Designing a nanobody against a bacterial thioredoxin-like protein

How does a binder grip a surface where charged and greasy side chains sit side by side? Covering nonpolar atoms is usually favorable, while taking a charge out of water carries a cost. A mostly helical site on our target, a bacterial thioredoxin-like fold domain-containing protein, poses this problem. Every structure and binding effect described here is predicted by computation, not measured.

Target sequence: MHTIKVLGTGCKKCQKVYDIIDATRASLSVETELQKEENAQVIMQYGVMKTPAVVVDEKVVFSGNVPTADDVKSWF

Starting nanobody: EVQLVESGGGQVETGGSLRLSCQASGSSFEDSIFAWFRQRPGKEREFVATIFIFLNETTYGSSVKGRFTISRDNAKSTVYLQMNSLKPEDTAVYYCYAKVAYRSSWGQGTQVTVSS

Here is the predicted structure of the unmutated complex.
């Protein structure tokens, strides 16, 4: 079981990042839980320089851009 | 909310072909992700194929790769699943799925039956 958290305030890019991850995790062989975090104070605690950002099991794996489906697969 | 209407299901012999269609409405097609899932008798719903419209990227389940092709027609807001070299194991209800702006939508499903 892996936890995936999308950090961002709900902009269009943030939505696309969430949607790519949600759609791609259906094809993964591992179980995942997908969450989003939109609270700026909580986001700052992760120390990311840019949003949207992606956290897997409390490690920042991606930030500032929209990942591909292959990027998402590579995080596991 | 996105509304999805599937069509093109039916009965076909082993080795045959069918093309499924999924017409979408109610949201931005260009910002959408579409997928096909299927539910075989007595099994859980399983992934078939995905198209990421805004990435121009597709992915396939291992059991259909090389035989099925997902595609789109932006002008008609429609996604297709071309199914070639069909096998009895492909018999299932096929569902169209859409994801856009955090929300998921499912179509009602269309039956595909592949006879021996």
């Amino acid at each position: 079981m892996h936890t995936i958290k999308v950090l961002g305030t709900g902009c269009k890019k943030c939505q696309k990042v969430y949607d790519i991850i949600d759609a791609t995790r259906a094809s993964l062989s591992v179980e995942t839980e997908l969450q989003k975090e939109e609270n700026a104070q909580v986001i700052m605690q992760y120390g990311v320089m840019k949003t949207p950002a992606v956290v897997v099991d409390e490690k920042v794996v991606f930030s500032g851009n929209v990942p591909t489906a292959d990027d998402v697969k590579s995080w596991f | 909310e996105v509304q999805l209407v599937e069509s093109g299901g039916g009965q076909v012999e082993t080795g045959g072909s069918l093309r499924l269609s999924c017409q979408a409405s109610g949201s931005s097609f260009e910002d959408s992700i579409f997928a096909w899932f299927r539910q075989r008798p007595g099994k859980e719903r399983e992934f078939v194929a995905t198209i990421f419209i805004f990435l121009n990227e597709t992915t396939y389940g291992s059991s259909v790769k090389g035989r099925f092709t997902i595609s789109r027609d932006n002008a008609k807001s429609t996604v297709y699943l071309q199914m070639n070299s069909l096998k009895p194991e492909d018999t299932a209800v096929y569902y169209c799925y859409a994801k856009v702006a955090y929300r998921s939508s499912w179509g009602q499903g269309t039956q595909v039956t592949v006879s021996s």

Numbering runs sequentially along each chain, not by an antibody scheme. Each round mutates the parent, meaning the best nanobody so far.

1. What is your call on Val100Pro: keep, cut, or indifferent? Cut; predicted binding worsens sharply. Val100, in the binder's CDR3 loop, only grazes target Asp19, yet the variant cannot be placed with confidence. Proline may distort the backbone of neighboring Ala101 and Tyr102, which hydrogen-bonds to that aspartate.

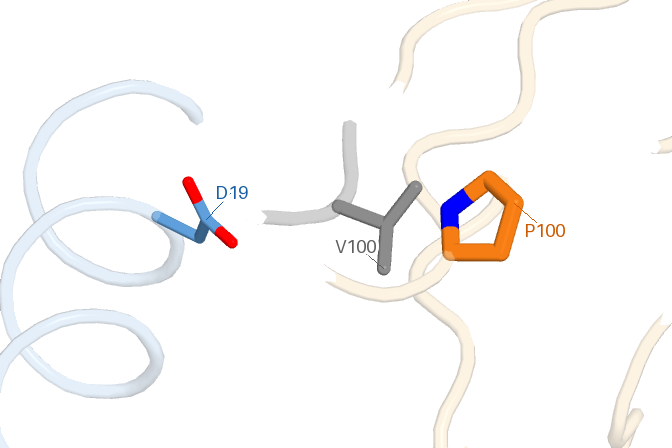
Val100Pro beside target Asp19, with the old side chain gray, the new one orange and the target residue blue. Dashes in these pictures mark polar contacts in a single prediction; the description keeps to bonds found in a majority of the models.

2. Would Ile33Asn hurt the binder's hold? Yes, it is predicted to hurt badly. Ile33 in CDR1 rests against target Asp19, Ile20 and Ala23. No reliable pose emerges with asparagine, whose polar amide probably suits this largely nonpolar patch poorly.

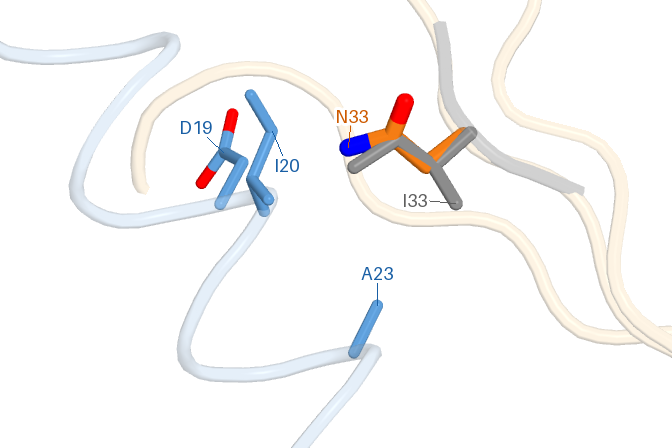
Ile33Asn with target Asp19, Ile20 and Ala23.

3. Could Val100Lys weaken the interaction? Yes, a large loss is predicted. Valine's faint contact with target Asp19 gives way to an uncertain pose, so a nearby acid does not guarantee that a positive charge helps.

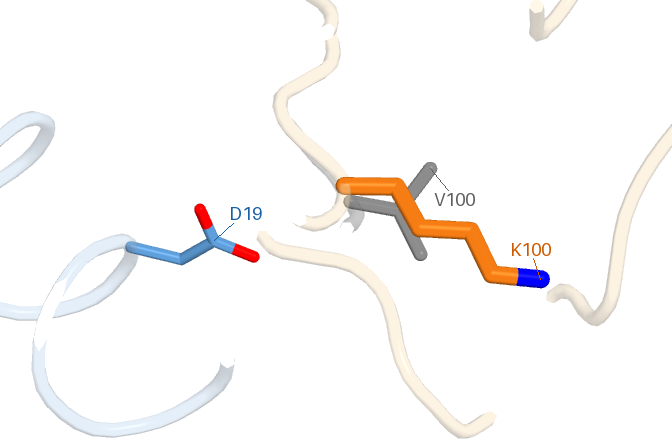
Val100Lys near target Asp19.

4. What affinity change do you expect from Lys99Leu with Tyr102Arg? A large computed decrease. In CDR3, Lys99 forms salt bridges to target Asp19 and Asp22, while Tyr102 lies against target Gln15, Tyr18 and Lys36. The variant has no dependable pose, and either mutation could be responsible.

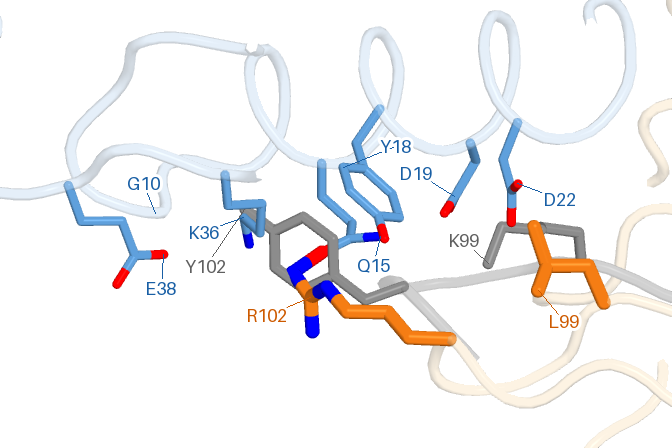
Lys99Leu and Tyr102Arg among target Gln15, Tyr18, Asp19, Asp22 and Lys36.

5. Where does Tyr102Arg alone land relative to the parent? Far below it in predicted binding. This mutation is enough to unsettle the pose, plausibly because it removes aromatic packing and brings a positive charge near target Lys36.

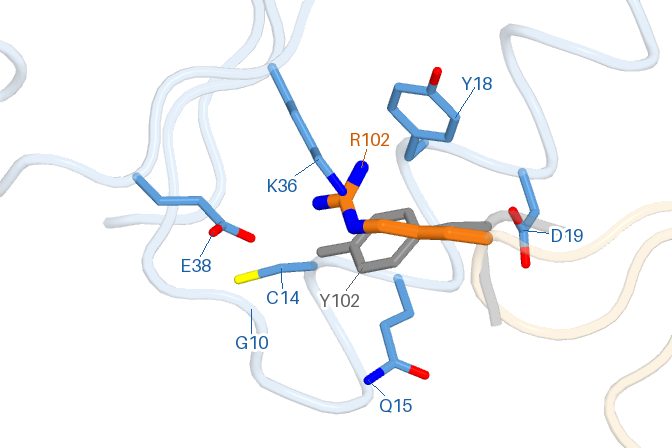
Tyr102Arg with target Gln15, Tyr18, Asp19 and Lys36.

6. Keep, cut, or shrug at Phe52Asp? Cut; modelled binding is far worse. Phe52 in CDR2 covers target Ile20 and Ala69. Aspartate leaves the pose unresolved, probably because a small, charged group cannot replace a ring against hydrocarbon.

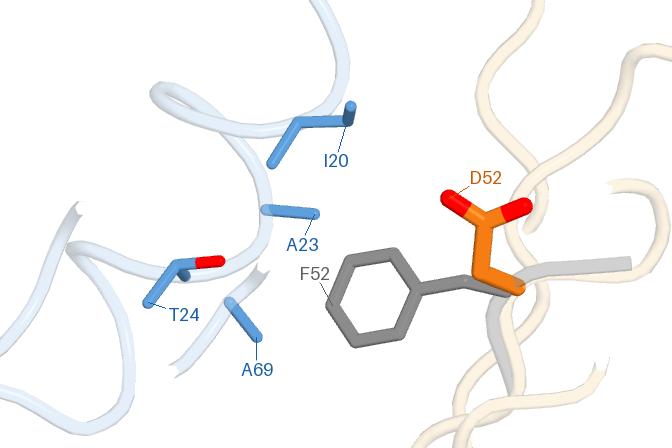
Phe52Asp with target Ile20, Ala23, Thr24 and Ala69.

7. Would Asp31Asn hurt how the binder sticks? Yes, severely, by prediction. Asp31 in CDR1 forms salt bridges with target Lys12 and Lys16. Asparagine is similar in shape but yields no trustworthy pose, which suggests that the negative charge matters.

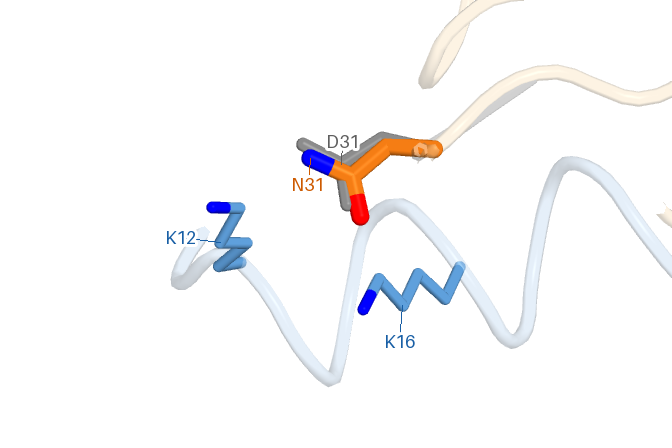
Asp31Asn beside target Lys12 and Lys16.

8. Could Val100His loosen the interaction? Unlikely; it is predicted to strengthen it, and this variant becomes the parent. Histidine, like valine, merely brushes target Asp19, so the contacts do not explain the gain.

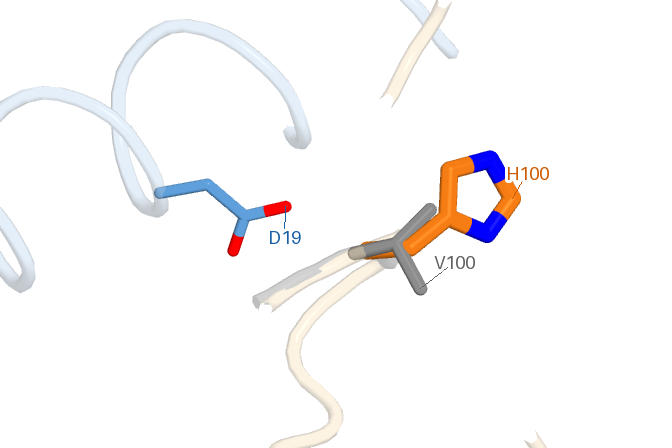
Val100His near target Asp19.

9. How is affinity expected to change with Glu57Asp? It is predicted to decrease, so the parent stays. Glu57 in CDR2 packs against target Ala69 and hydrogen-bonds to the target backbone at Ala69 and Asp70, despite the latter's like charge. Aspartate scarcely reaches Ala69 and, with one less carbon, seems too short for those bonds.

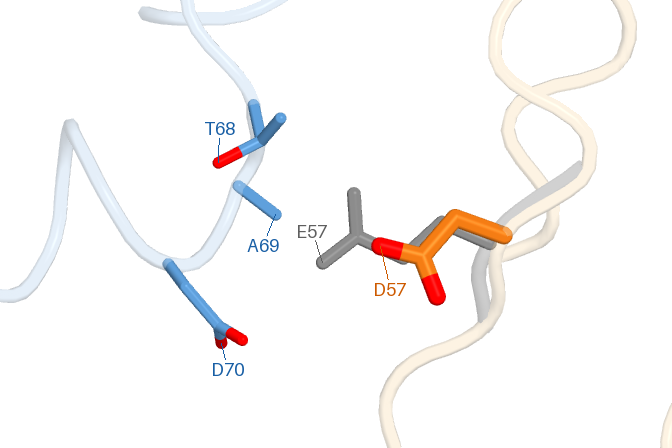
Glu57Asp with target Thr68, Ala69 and Asp70.

10. Where does Lys99Leu with His100Arg stand against the parent? Far below, in computed binding. The pair removes the lysine that bridges to target Asp19 and Asp22 along with the newly gained histidine. The pose becomes doubtful, and this round cannot divide the blame.

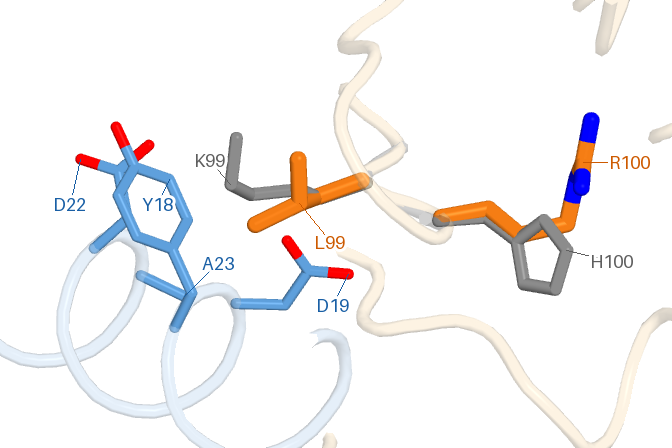
Lys99Leu and His100Arg with target Tyr18, Asp19, Asp22 and Ala23.

11. Is Lys99Phe one to keep, one to cut, or neither? Keep; predicted binding improves, giving a new parent. Lysine touches target Tyr18 and pairs with Asp19 and Asp22, whereas phenylalanine lies against target Asp19, Asp22 and Ala23. Exposed salt bridges often earn little, and a broad ring may cover this helix better. Binder Glu57 also loses both its hydrogen bond to target Ala69 and its unfavorable closeness to Asp70, which may contribute to the balance.

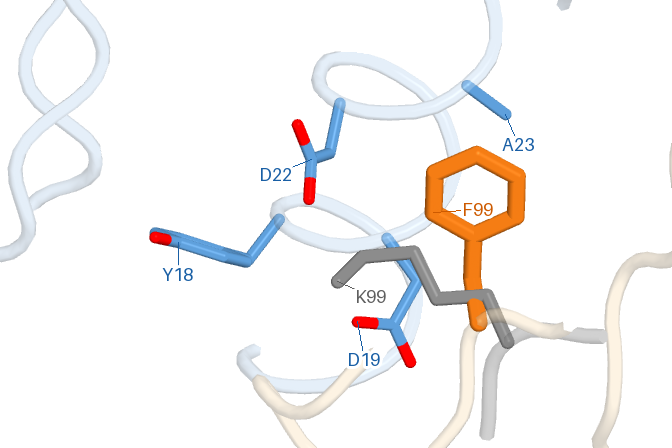
Lys99Phe with target Tyr18, Asp19, Asp22 and Ala23.

12. Would Phe99Gly harm the grip? Yes, the predicted harm is large. Glycine has no side chain to lay against target Asp19, Asp22 and Ala23, and no convincing pose remains. Lost packing and a floppier loop are both plausible causes.

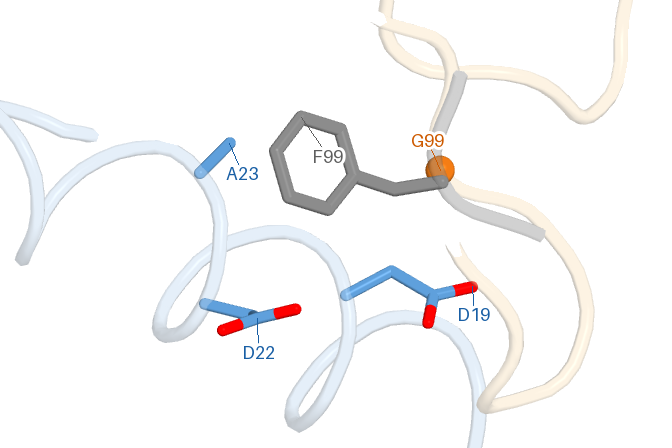
Phe99Gly beside target Asp19, Asp22 and Ala23.

13. Could His100Arg on its own weaken binding? Yes, it is predicted to weaken it greatly. Both residues only skim target Asp19, so the contacts offer no explanation. Together with round 3, the result suggests that long, positive side chains fit poorly here.

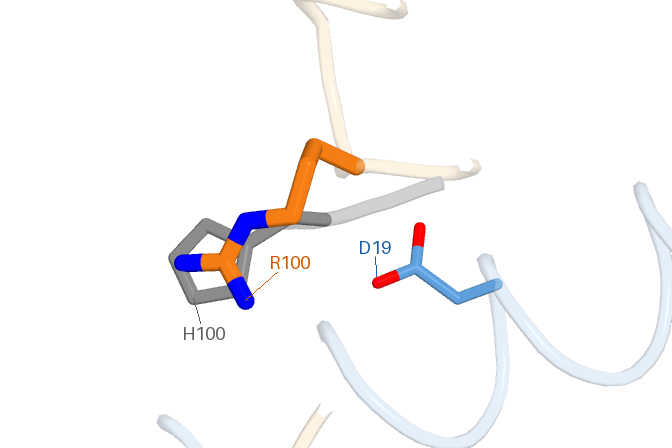
His100Arg near target Asp19.

14. What should Phe99Lys with Tyr102Glu do to affinity? A steep fall is predicted, with no secure pose. One mutation reverses round 11, and the other removes the ring contacting target Gly10, Cys14, Gln15, Tyr18 and Lys36. Both may contribute, and any attraction between glutamate and target Lys36 appears insufficient to compensate.

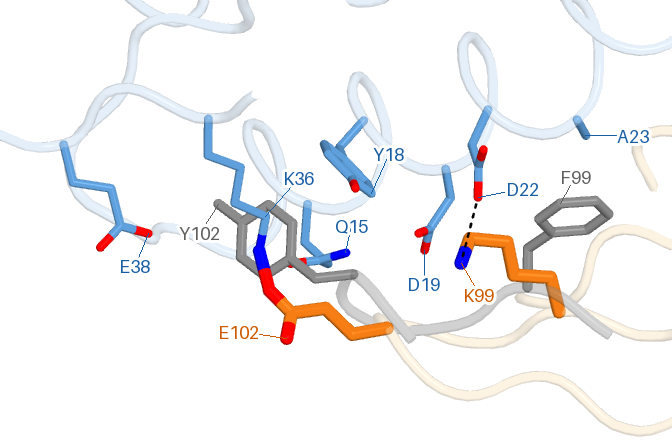
Phe99Lys and Tyr102Glu among target Gln15, Tyr18, Asp19, Asp22 and Lys36.

15. Where does Thr50Leu with Phe52Tyr land relative to the parent? Above it in predicted binding, so both CDR2 mutations carry forward. Leu50 packs against target Ala23, which threonine hardly reaches. Tyr52 keeps the ring's contacts with target Ile20 and Ala69, gives up Ala23 and adds a hydrogen bond to Thr24. Binder Phe99 meanwhile stops packing against target Asp19. Fuller packing and a partnered hydroxyl could each help, but neither is tested alone.

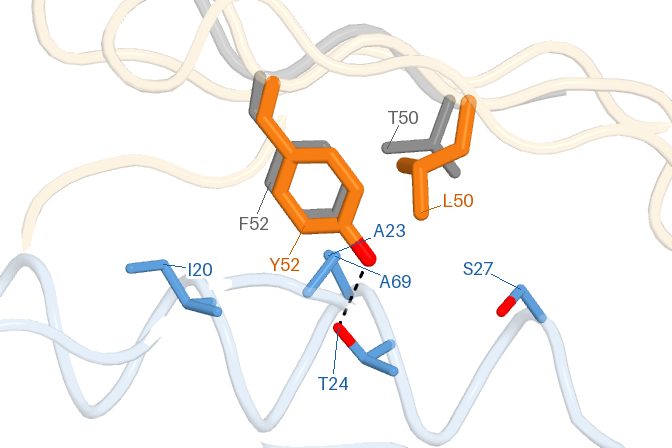
Thr50Leu and Phe52Tyr with target Ile20, Ala23, Thr24 and Ala69.

16. What is your verdict on Phe99Ile: keep, cut, or indifferent? Cut; computed binding drops heavily. Phe99 now rests on target Asp22 and Ala23, and isoleucine leaves the binder's placement unclear. Being hydrophobic is apparently not enough, and a branched side chain may fit worse than a flat ring or a flexible lysine.

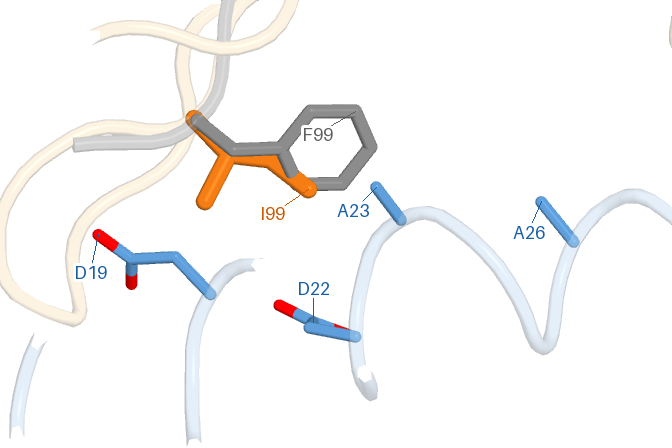
Phe99Ile with target Asp19, Asp22, Ala23 and Ala26.

17. Would Phe54Tyr hurt the binder's hold? Yes, it is predicted to hurt a great deal. Phe54 in CDR2 sits against target Lys16 and Ile20, and the tyrosine variant has no reliable pose. Unlike that of binder Tyr52, this added hydroxyl may lack room or a partner.

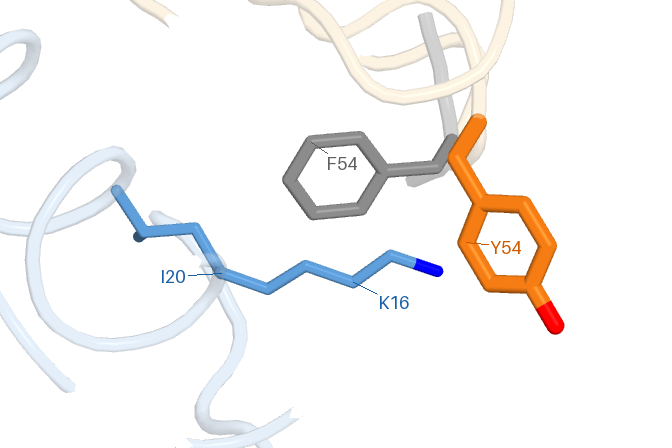
Phe54Tyr beside target Lys16 and Ile20.

18. Could Tyr102Arg weaken the interaction in the current parent? Yes, the modelled loss is again large. Tyrosine contacts target Cys14, Gln15, Tyr18 and Lys36, and its backbone hydrogen-bonds to Asp19. With arginine the pose is uncertain, suggesting that gains elsewhere have not made this ring dispensable.

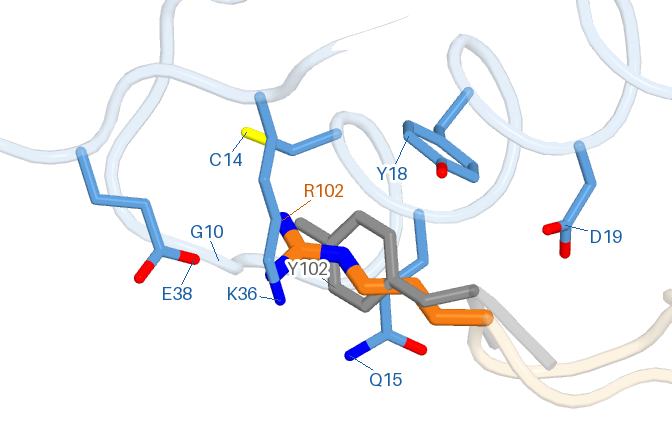
Tyr102Arg with target Cys14, Gln15, Tyr18, Asp19 and Lys36.

The best design overall comes from round 15 and carries Thr50Leu, Phe52Tyr, Lys99Phe and Val100His. It is predicted to bind far better than the starting nanobody, and its interface is modelled with confidence.

Final sequence: EVQLVESGGGQVETGGSLRLSCQASGSSFEDSIFAWFRQRPGKEREFVALIYIFLNETTYGSSVKGRFTISRDNAKSTVYLQMNSLKPEDTAVYYCYAFHAYRSSWGQGTQVTVSS

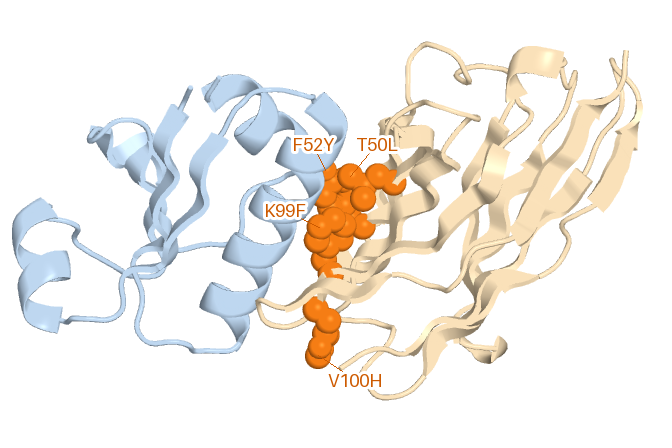
The final complex, with the target pale blue, the binder pale orange and the side chains that differ from the start as orange spheres.

So what does this target want? The predictions favor nonpolar cover over target Ile20 and Ala23, supplied by binder Ile33, Leu50, Tyr52, Phe54, Leu55 and Phe99. Around that patch they favor a negative charge at binder position 31 for target Lys12 and Lys16, glutamate's reach at 57, and tyrosine at 102 against target Gln15, Tyr18 and Lys36. The best model also hydrogen-bonds binder Tyr52 to target Thr24 and the CDR3 backbone to target Asp19, though Tyr52 and Leu50 are supported only as a pair. Histidine is favored at binder position 100 for reasons the contacts leave open.

In the binder, the predictions argue against small polar residues at 33 or 52, neutralizing 31, adding a hydroxyl at 54, shortening 57, or trading the ring at 102 for a charge. They also disfavor glycine or isoleucine at 99, and proline, lysine or arginine at 100.